The surface covered on this Lrp/AsnC family transcriptional regulator is one face of a helix, together with the loop leading into it, part of a neighboring strand and a second loop. It mixes leucines and alanines with charged side chains. The binder is an antibody Fv. All structures and effects described here are predictions from a model, and none has been tested in an experiment.

Target sequence: MVNGYILVKTSAGTALRVLGEIKKIEQVTKACAVAGLYDIIVEFSVERVEDTAKLIVDKIHAIEGVTDTQTFICVSS

Starting design: VH: QVQLVQSGAEVRKPGASVKVSCKASGDSFSNYIISWVRQAPGQGLEWMGSILPIYGMTAYAQKFQGRVTITADESTSTAYMELSSLRSEDTAIYYCARDSDPGAGFGSWGKGTLVTVSS VL: DIQMTQSPSTLSASIGDRVTITCRASEGISKFLAWYQQKPGKAPKLLIYKASNLQSGAPSRFSGSGSGTDFTLTISSLQPDDFATYYCQQDYKDSATFGGGTKLEIK

This is the structural model for those sequences.
Amino acid sequence: MVNGYILVKTSAGTALRVLGEIKKIEQVTKACAVAGLYDIIVEFSVERVEDTAKLIVDKIHAIEGVTDTQTFICVSS
Amino acid sequence: QVQLVQSGAEVRKPGASVKVSCKASGDSFSNYIISWVRQAPGQGLEWMGSILPIYGMTAYAQKFQGRVTITADESTSTAYMELSSLRSEDTAIYYCARDSDPGAGFGSWGKGTLVTVSS
Amino acid sequence: DIQMTQSPSTLSASIGDRVTITCRASEGISKFLAWYQQKPGKAPKLLIYKASNLQSGAPSRFSGSGSGTDFTLTISSLQPDDFATYYCQQDYKDSATFGGGTKLEIK
């Protein structure tokens, strides 16, 4: 399993709806609203295929209200 | 198909609080946004706030910020709305509603809970 | 919060008429606009979601159109059962605001 995080920016006041959409993505293990430069932190787990992580990012970007994402893949020690 | 069952009518005096419940029938309660909408006699629909139970995230109407608290209990599939510092203008029918999908409107509604605030 | 301006507030029409009701958002909401029907003593019923999608079980004479800020609900041929109050609602923002309502009275 490969773990990762996606930081999500949303249009102002859309985070609840966007979270509702994100929870439908099978590989998402946790998400929460945050205060700061980004609005949502998404935690995900995938098999060791980088293309699968890209598919999750593409699904998040397709949600109306998502304006930016940044993806981090855990490289663990 | 989900059914939303609301608690019974309430009578309160000004300054009190009221807590209305909304029990959902269905296995996926935590994954759907539950919203609270009120309607004063002869008036329109007024959104009060919403909750996504799985993440505990809420949003509140500015008008009710500081007076309304929306919570959910995943183990009983029940959402709650508590309105404090009641005034006579808070007399209304309070509905809970659930979306079928985010941004897809409110496809399921409870029958409403009448809250009467009188001296 | 996004303000939803609905017009007209009251509409009288005859059975068989084509009826339109309009709703305007104070800022862009894409297609995240819903229409509800409410009869006296009953909870609202969803008719249209995401501007133009007919809810399962709603009569096909109802249709919705628009995007951005301007939206319409159309009843192609008014039936006696359509006597009700109609509300628009945006759910683009989490602050899911409603329009003021349109009471449809059948002559």
């Amino acid at each position: 399993m490969v773990n990762g995080y996606i930081l999500v920016k949303t249009s102002a006041g859309t985070a609840l709806r966007v979270l509702g959409e994100i929870k439908k993505i099978e590989q998402v293990t946790k998400a929460c609203a945050v205060a700061g430069l980004y609005d949502i932190i998404v935690e995900f787990s995938v098999e060791r295929v980088e293309d699968t992580a890209k598919l999750i990012v593409d699904k998040i970007h397709a949600i109306e209200g998502v304006t930016d994402t940044q993806t981090f893949i855990c490289v663990s020690s | 198909q989900v059914q939303l069952v609301q608690s019974g009518a309430e009578v309160r005096k000004p300054g009190a609080s009221v807590k209305v419940s909304c029990k959902a029938s269905g296995d996926s309660f935590s994954n759907y946004i539950i919203s609270w909408v009120r309607q004063a006699p002869g008036q329109g629909l007024e959104w009060m706030g919403s909750i996504l139970p799985i993440y505990g995230m809420t949003a509140y109407a500015q008008k009710f910020q500081g007076r309304v608290t929306i919570t959910a209990d995943e183990s009983t599939s029940t959402a709650y709305m508590e309105l404090s510092s009641l005034r006579s203008e808070d007399t209304a029918i309070y509905y809970c509603a659930r979306d079928s999908d985010p941004g897809a409107g409110f496809g399921s509604w409870g029958k409403g809970t009448l809250v009467t605030v009188s001296s | 919060d996004i303000q939803m301006t609905q017009s007209p507030s009251t509409l009288s029409a005859s059975i068989g008429d084509r009826v339109t009701i309009t709703c305007r958002a104070s800022e862009g909401i894409s297609k995240f606009l819903a229409w509800y029907q409410q009869k006296p003593g009953k909870a609202p019923k969803l008719l249209i979601y995401k501007a133009s999608n007919l809810q399962s079980g709603a009569p096909s004479r109802f249709s919705g159109s628009g995007s951005g800020t301007d939206f319409t609900l159309t009843i192609s041929s008014l039936q006696p059962d359509d006597f009700a109050t109609y509300y628009c609602q945006q759910d683009y923002k989490d602050s899911a605001t409603f329009g003021g309502g349109t009471k449809l009275e059948i002559k």

Numbering runs sequentially along each chain. Binder residues are marked heavy-chain or light-chain, and unmarked contact partners belong to the target. Each candidate is built on and compared with the template, the best design so far.

Heavy-chain D101Y is predicted to be unfavorable for binding. The CDR-H3 aspartate forms a salt bridge with target K24, although it also lies near the like-charged E21. Losing that bridge may matter in this template, but the candidate cannot be placed reliably, so the tyrosine's contacts are unknown. The starting design stays.

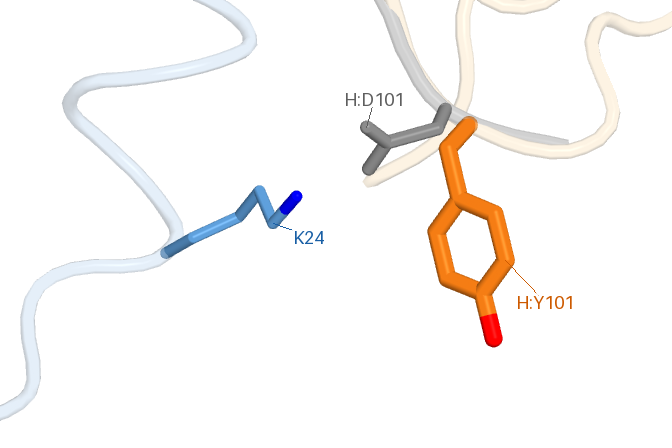
Heavy-chain D101Y is laid onto the earlier pose near target K24, with the old side chain gray, the new one orange and the target blue. Throughout, dashed lines are the polar contacts of just the one model drawn; the description keeps to bonds found in a majority of the models.

Compared with the template, heavy-chain N31D/L52I with light-chain D94Y produces far looser predicted binding. The heavy-chain asparagine and leucine touch target K23 and L19, respectively. The CDR-L3 aspartate hydrogen-bonds to the backbone of A15, L16 and R17 at the start of the helix, a natural site for a small anion. Tyrosine probably cannot fill that role, though with an uncertain pose and three swaps the cause remains open. None is kept.

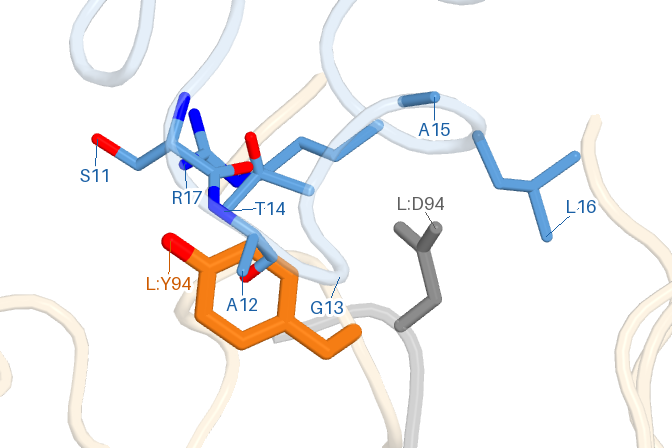
Light-chain D94Y is laid onto the earlier pose beside target S11 through R17.

With light-chain S30H/F32L, the binder is expected to bind more tightly. In CDR-L1, the serine only grazes target E64, whereas histidine rests against it and makes a hydrogen bond. Leucine preserves the phenylalanine's contacts with R17 and E64. The added bond is a plausible source of the gain, although neither swap is tried alone. Both enter the template.

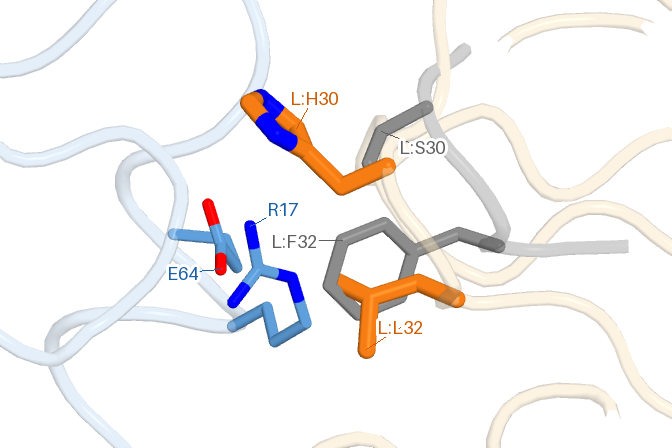
Light-chain S30H/F32L is shown with target R17 and E64.

Checked in silico, heavy-chain Y32E/L52G/Y55H with light-chain L32E looks like a downgrade. In the template, heavy-chain Y32 touches target K24, while heavy-chain L52 and Y55 cover the patch around L19. The candidate has no dependable pose. Glycine would remove nonpolar surface, and the light-chain glutamate could repel E64, but both explanations are inferences. The set is dropped.

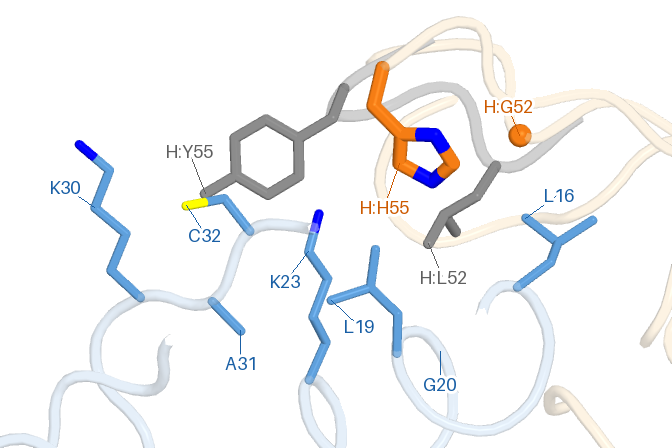
Heavy-chain L52G/Y55H is shown near target L16, L19, K23 and A31.

Light-chain D91W is modelled as favorable for binding. This CDR-L3 position keeps its backbone hydrogen bond to target R17, and the tryptophan now also lies against that arginine. An indole offers a broad surface to a long cationic side chain, which apparently serves better here than a negative charge. The swap is carried forward.

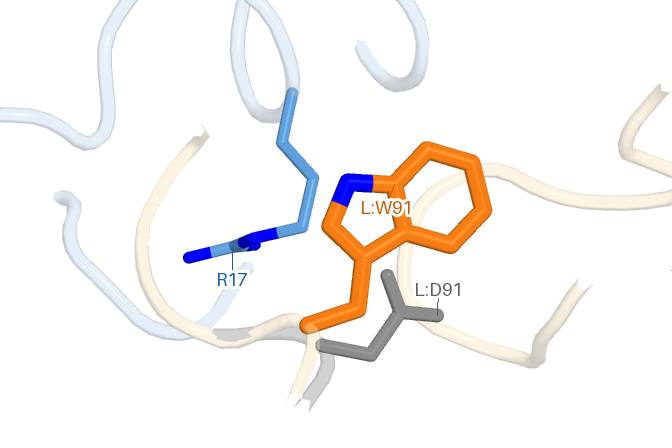
Light-chain D91W is shown with target R17.

Relative to the template, heavy-chain N31D/Y32H/I54F with light-chain Y92W produces tighter computed binding. Both CDR-H1 positions go from brushing target K24 to hydrogen-bonding with it, the aspartate by a backbone bond. The tryptophan trades a hydrogen bond to S11 for packing and retains the contacts with T14, R17, E64 and G65. Heavy-chain F54 finds no steady partner, and heavy-chain L52 loses L16. All four swaps join the template, with the credit belonging to the set.

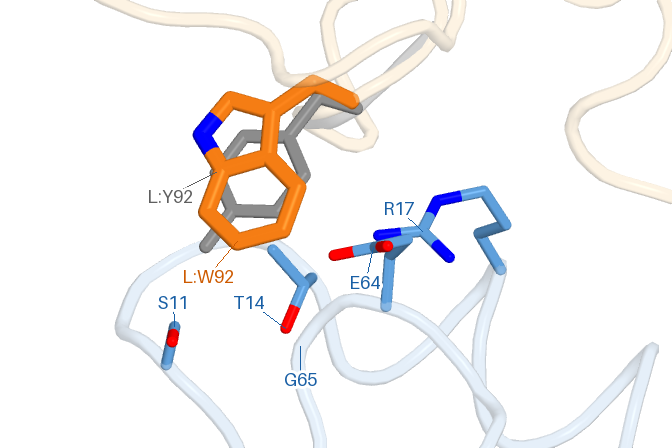
Light-chain Y92W is shown among target S11, T14, R17, E64 and G65.

With heavy-chain L52I/P102W and light-chain L32F, the binder is expected to bind much less tightly. The CDR-H3 proline fits against target G20, E21 and K24. The heavy-chain leucine touches L19 and K23, and the light-chain one R17 and E64. Tryptophan may be too bulky for the proline's place, but no reliable pose emerges to confirm this. The template is unchanged.

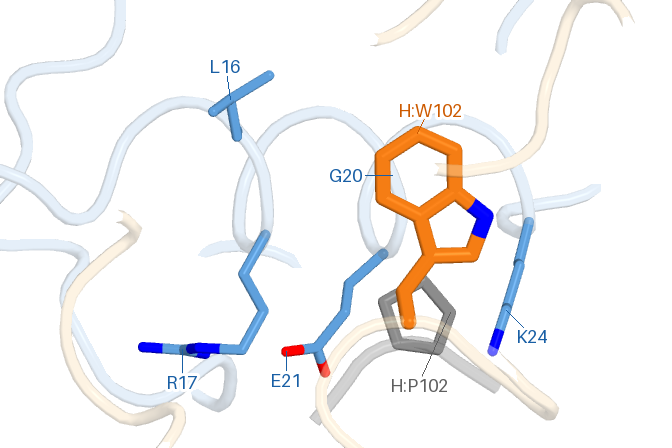
Heavy-chain P102W is shown near target G20, E21 and K24.

In the model, heavy-chain G103R looks like a large downgrade. The glycine skims target R17, and arginine makes no lasting contact. Heavy-chain D99 gains a salt bridge to K24, but heavy-chain D31 loses its bond to that lysine, heavy-chain P102 leaves G20, and light-chain L32 leaves R17. The long, charged side chain seems to unsettle its neighbors, and it is not adopted.

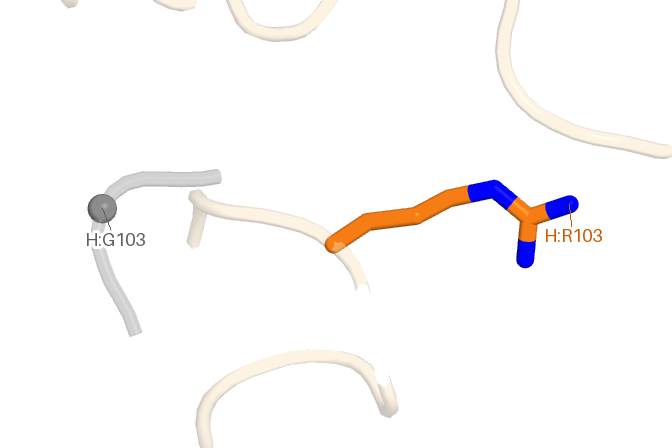
Heavy-chain G103R is shown with the old binder laid onto the new pose and no target residue close enough to draw.

Heavy-chain Y55F/P102F with light-chain W92Y is predicted to be strongly unfavorable for binding. Without its hydroxyl, heavy-chain position 55 loses a hydrogen bond to the backbone of target A31, along with its packing on the strand. Heavy-chain F102 keeps the proline's partners, and light-chain Y92 regains the bond to S11. Some contacts form elsewhere, but heavy-chain L52 leaves L19 and light-chain W91 no longer lies against R17. The damage may be spread across the interface, and the template stands.

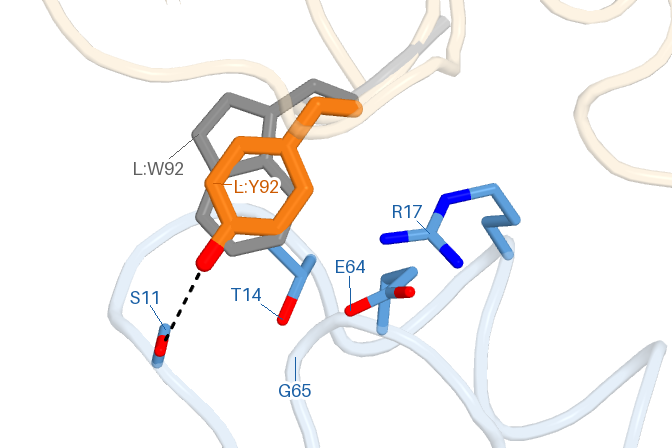
Light-chain W92Y is shown among target S11, T14, R17, E64 and G65.

Against the template, heavy-chain G103I produces roughly equivalent predicted binding. Isoleucine reaches target R17, G20, E21 and K24, far more than glycine does, but heavy-chain P102 gives up the last three. One residue appears simply to take over its neighbor's job. The glycine stays.

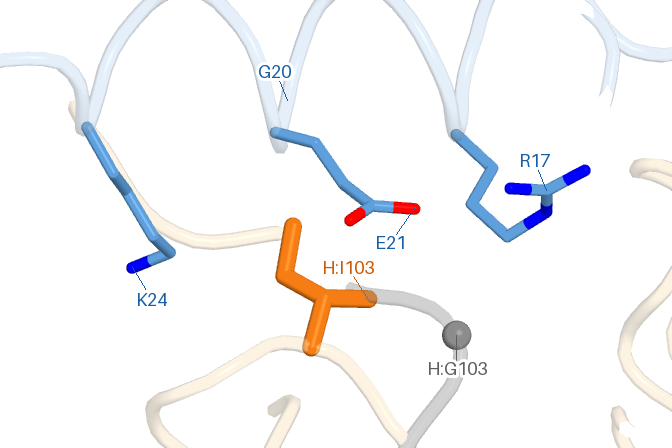
Heavy-chain G103I is shown with target R17, G20, E21 and K24, with the old binder laid onto the new pose.

With heavy-chain Y55D/M57P and light-chain L32I/D94Y, the binder is expected to bind far less tightly. In CDR-H2, aspartate holds none of the tyrosine's contacts, and proline keeps target L16 but loses A15 and A33. Light-chain I32 matches the leucine's contacts. Light-chain Y94 retains only G13, giving up the hydrogen bonds at the start of the helix. Lost packing and lost bonds probably both contribute, and the candidate is discarded.

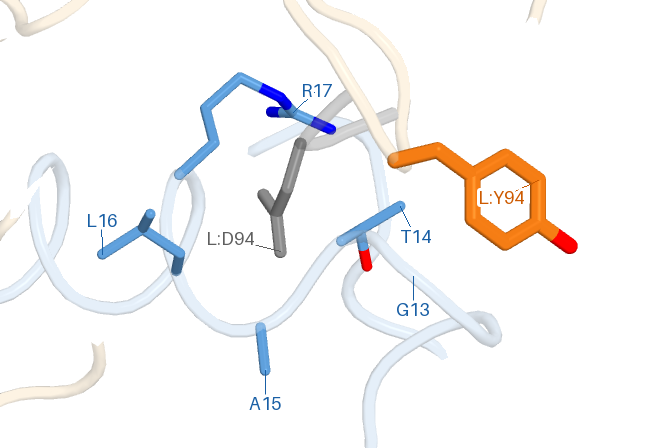
Light-chain D94Y is shown beside target G13 through R17.

Checked computationally, heavy-chain T58A/G103S with light-chain K93R looks like a downgrade. Heavy-chain position 58 hardly reaches target L16 either way. The serine hydrogen-bonds to K24, but heavy-chain P102 slips off G20 and E21. The arginine keeps the lysine's bond to the A12 backbone while losing contact with G13. New salt bridges to K24 evidently do not compensate, so the template remains.

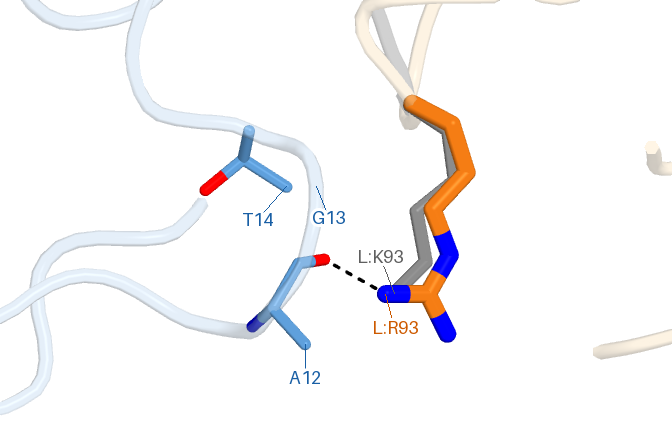
Light-chain K93R is shown with target A12, G13 and T14.

Heavy-chain D31G/S100E/P102L with light-chain L32I is computed to be very unfavorable for binding. A backbone hydrogen bond to target K24 disappears at heavy-chain position 31, and another appears at heavy-chain position 100. Leucine keeps none of the proline's hold on the helix, and the light-chain isoleucine touches E64 but no longer R17. The lost packing is a likely cause, and none of these swaps is retained.

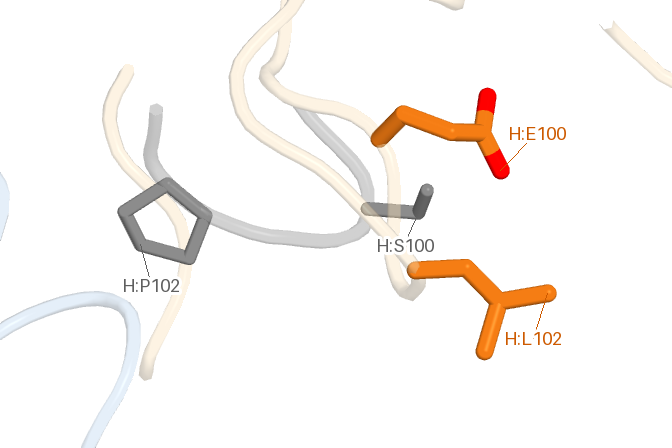
Heavy-chain S100E/P102L is shown with the old binder laid onto the new pose and no target residue close enough to draw.

Compared with the template, heavy-chain Y55A/T58S/D101Y produces tighter modelled binding. The swapped residues' own contacts do not explain this: alanine surrenders the tyrosine's grip, serine remains marginal at target L16, and the new tyrosine has no steady partner. The gain may instead come from heavy-chain F54 settling onto L19, heavy-chain L52 recovering L16, and heavy-chain D31 forming a salt bridge with K24. Heavy-chain D101 only grazes K24 in this template, so replacing it may cost less than at the start. This candidate becomes the template.

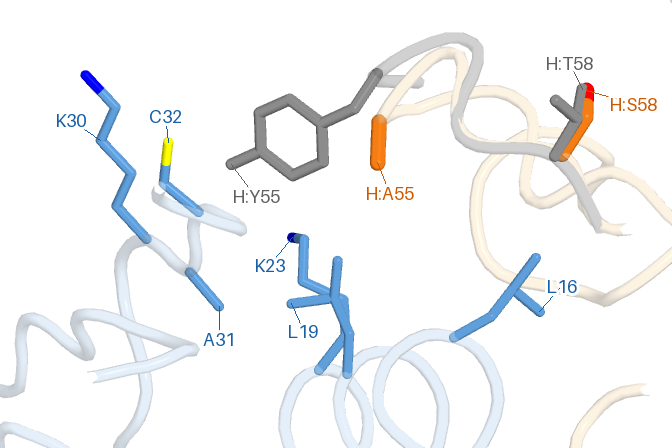
Heavy-chain Y55A/T58S is shown near target L16, L19, K23 and A31.

With heavy-chain F54I/S58T and light-chain W91D/W92Y, the binder is expected to bind much less tightly. All four swaps restore starting residues. Isoleucine loses target L19, and aspartate loses the packing against R17, consistent with the earlier benefit of tryptophan there. Threonine changes little, tyrosine again hydrogen-bonds to S11, and heavy-chain H32 loses its bond to K24. The reversions are dropped.

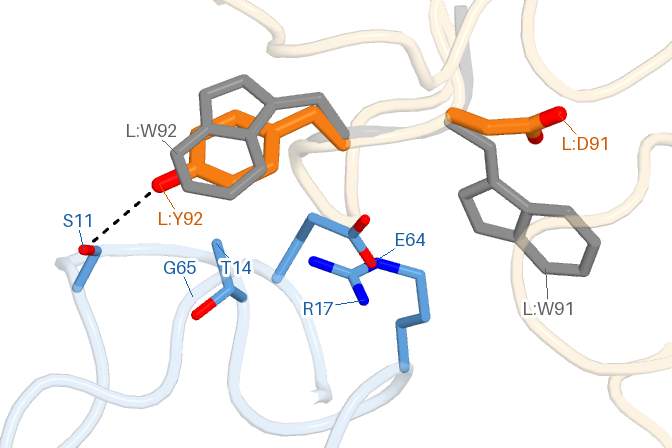
Light-chain W91D/W92Y is shown among target S11, T14, R17, E64 and G65.

The best design overall carries heavy-chain N31D/Y32H/I54F/Y55A/T58S/D101Y and light-chain S30H/F32L/D91W/Y92W. It is predicted to bind far better than the starting design, and its interface is modelled with confidence.

Final design: VH: QVQLVQSGAEVRKPGASVKVSCKASGDSFSDHIISWVRQAPGQGLEWMGSILPFAGMSAYAQKFQGRVTITADESTSTAYMELSSLRSEDTAIYYCARDSYPGAGFGSWGKGTLVTVSS VL: DIQMTQSPSTLSASIGDRVTITCRASEGIHKLLAWYQQKPGKAPKLLIYKASNLQSGAPSRFSGSGSGTDFTLTISSLQPDDFATYYCQQWWKDSATFGGGTKLEIK

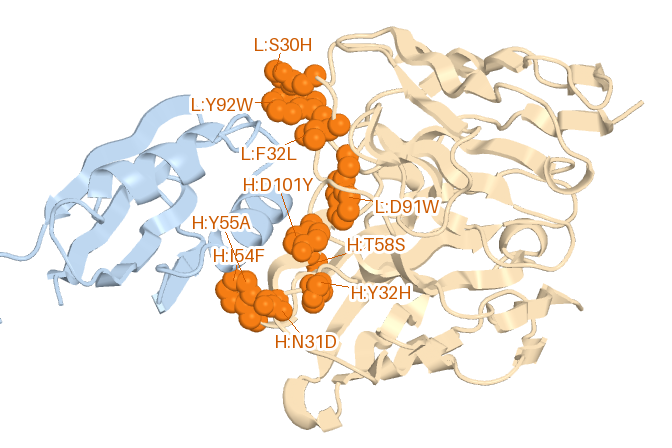
The final complex is shown with the target pale blue, the binder pale orange and the side chains that differ from the start as orange spheres.

The predictions favor a binder that grips the start of the target helix with CDR-L3. This takes a small hydrogen-bond acceptor, light-chain D94, facing the helix backbone, and a broad aromatic, light-chain W91, against target R17. The latter is the only gain traced to a single swap. Nearby, the favored designs place light-chain W92 and K93 against the target's loops, with light-chain H30 hydrogen-bonding to E64 and light-chain L32 packing beside it.

Farther along, the predictions favor nonpolar heavy-chain I33, L52, F54 and M57 over target L16 and L19, compact heavy-chain P102 against G20 and E21, and polar heavy-chain D31 and H32 at K24. They disfavor arginine at heavy-chain position 103, as well as every combination tried that enlarges heavy-chain P102, replaces heavy-chain L52 or substitutes tyrosine for light-chain D94. An extra salt bridge to target K24 is not expected to make up for packing lost along the helix.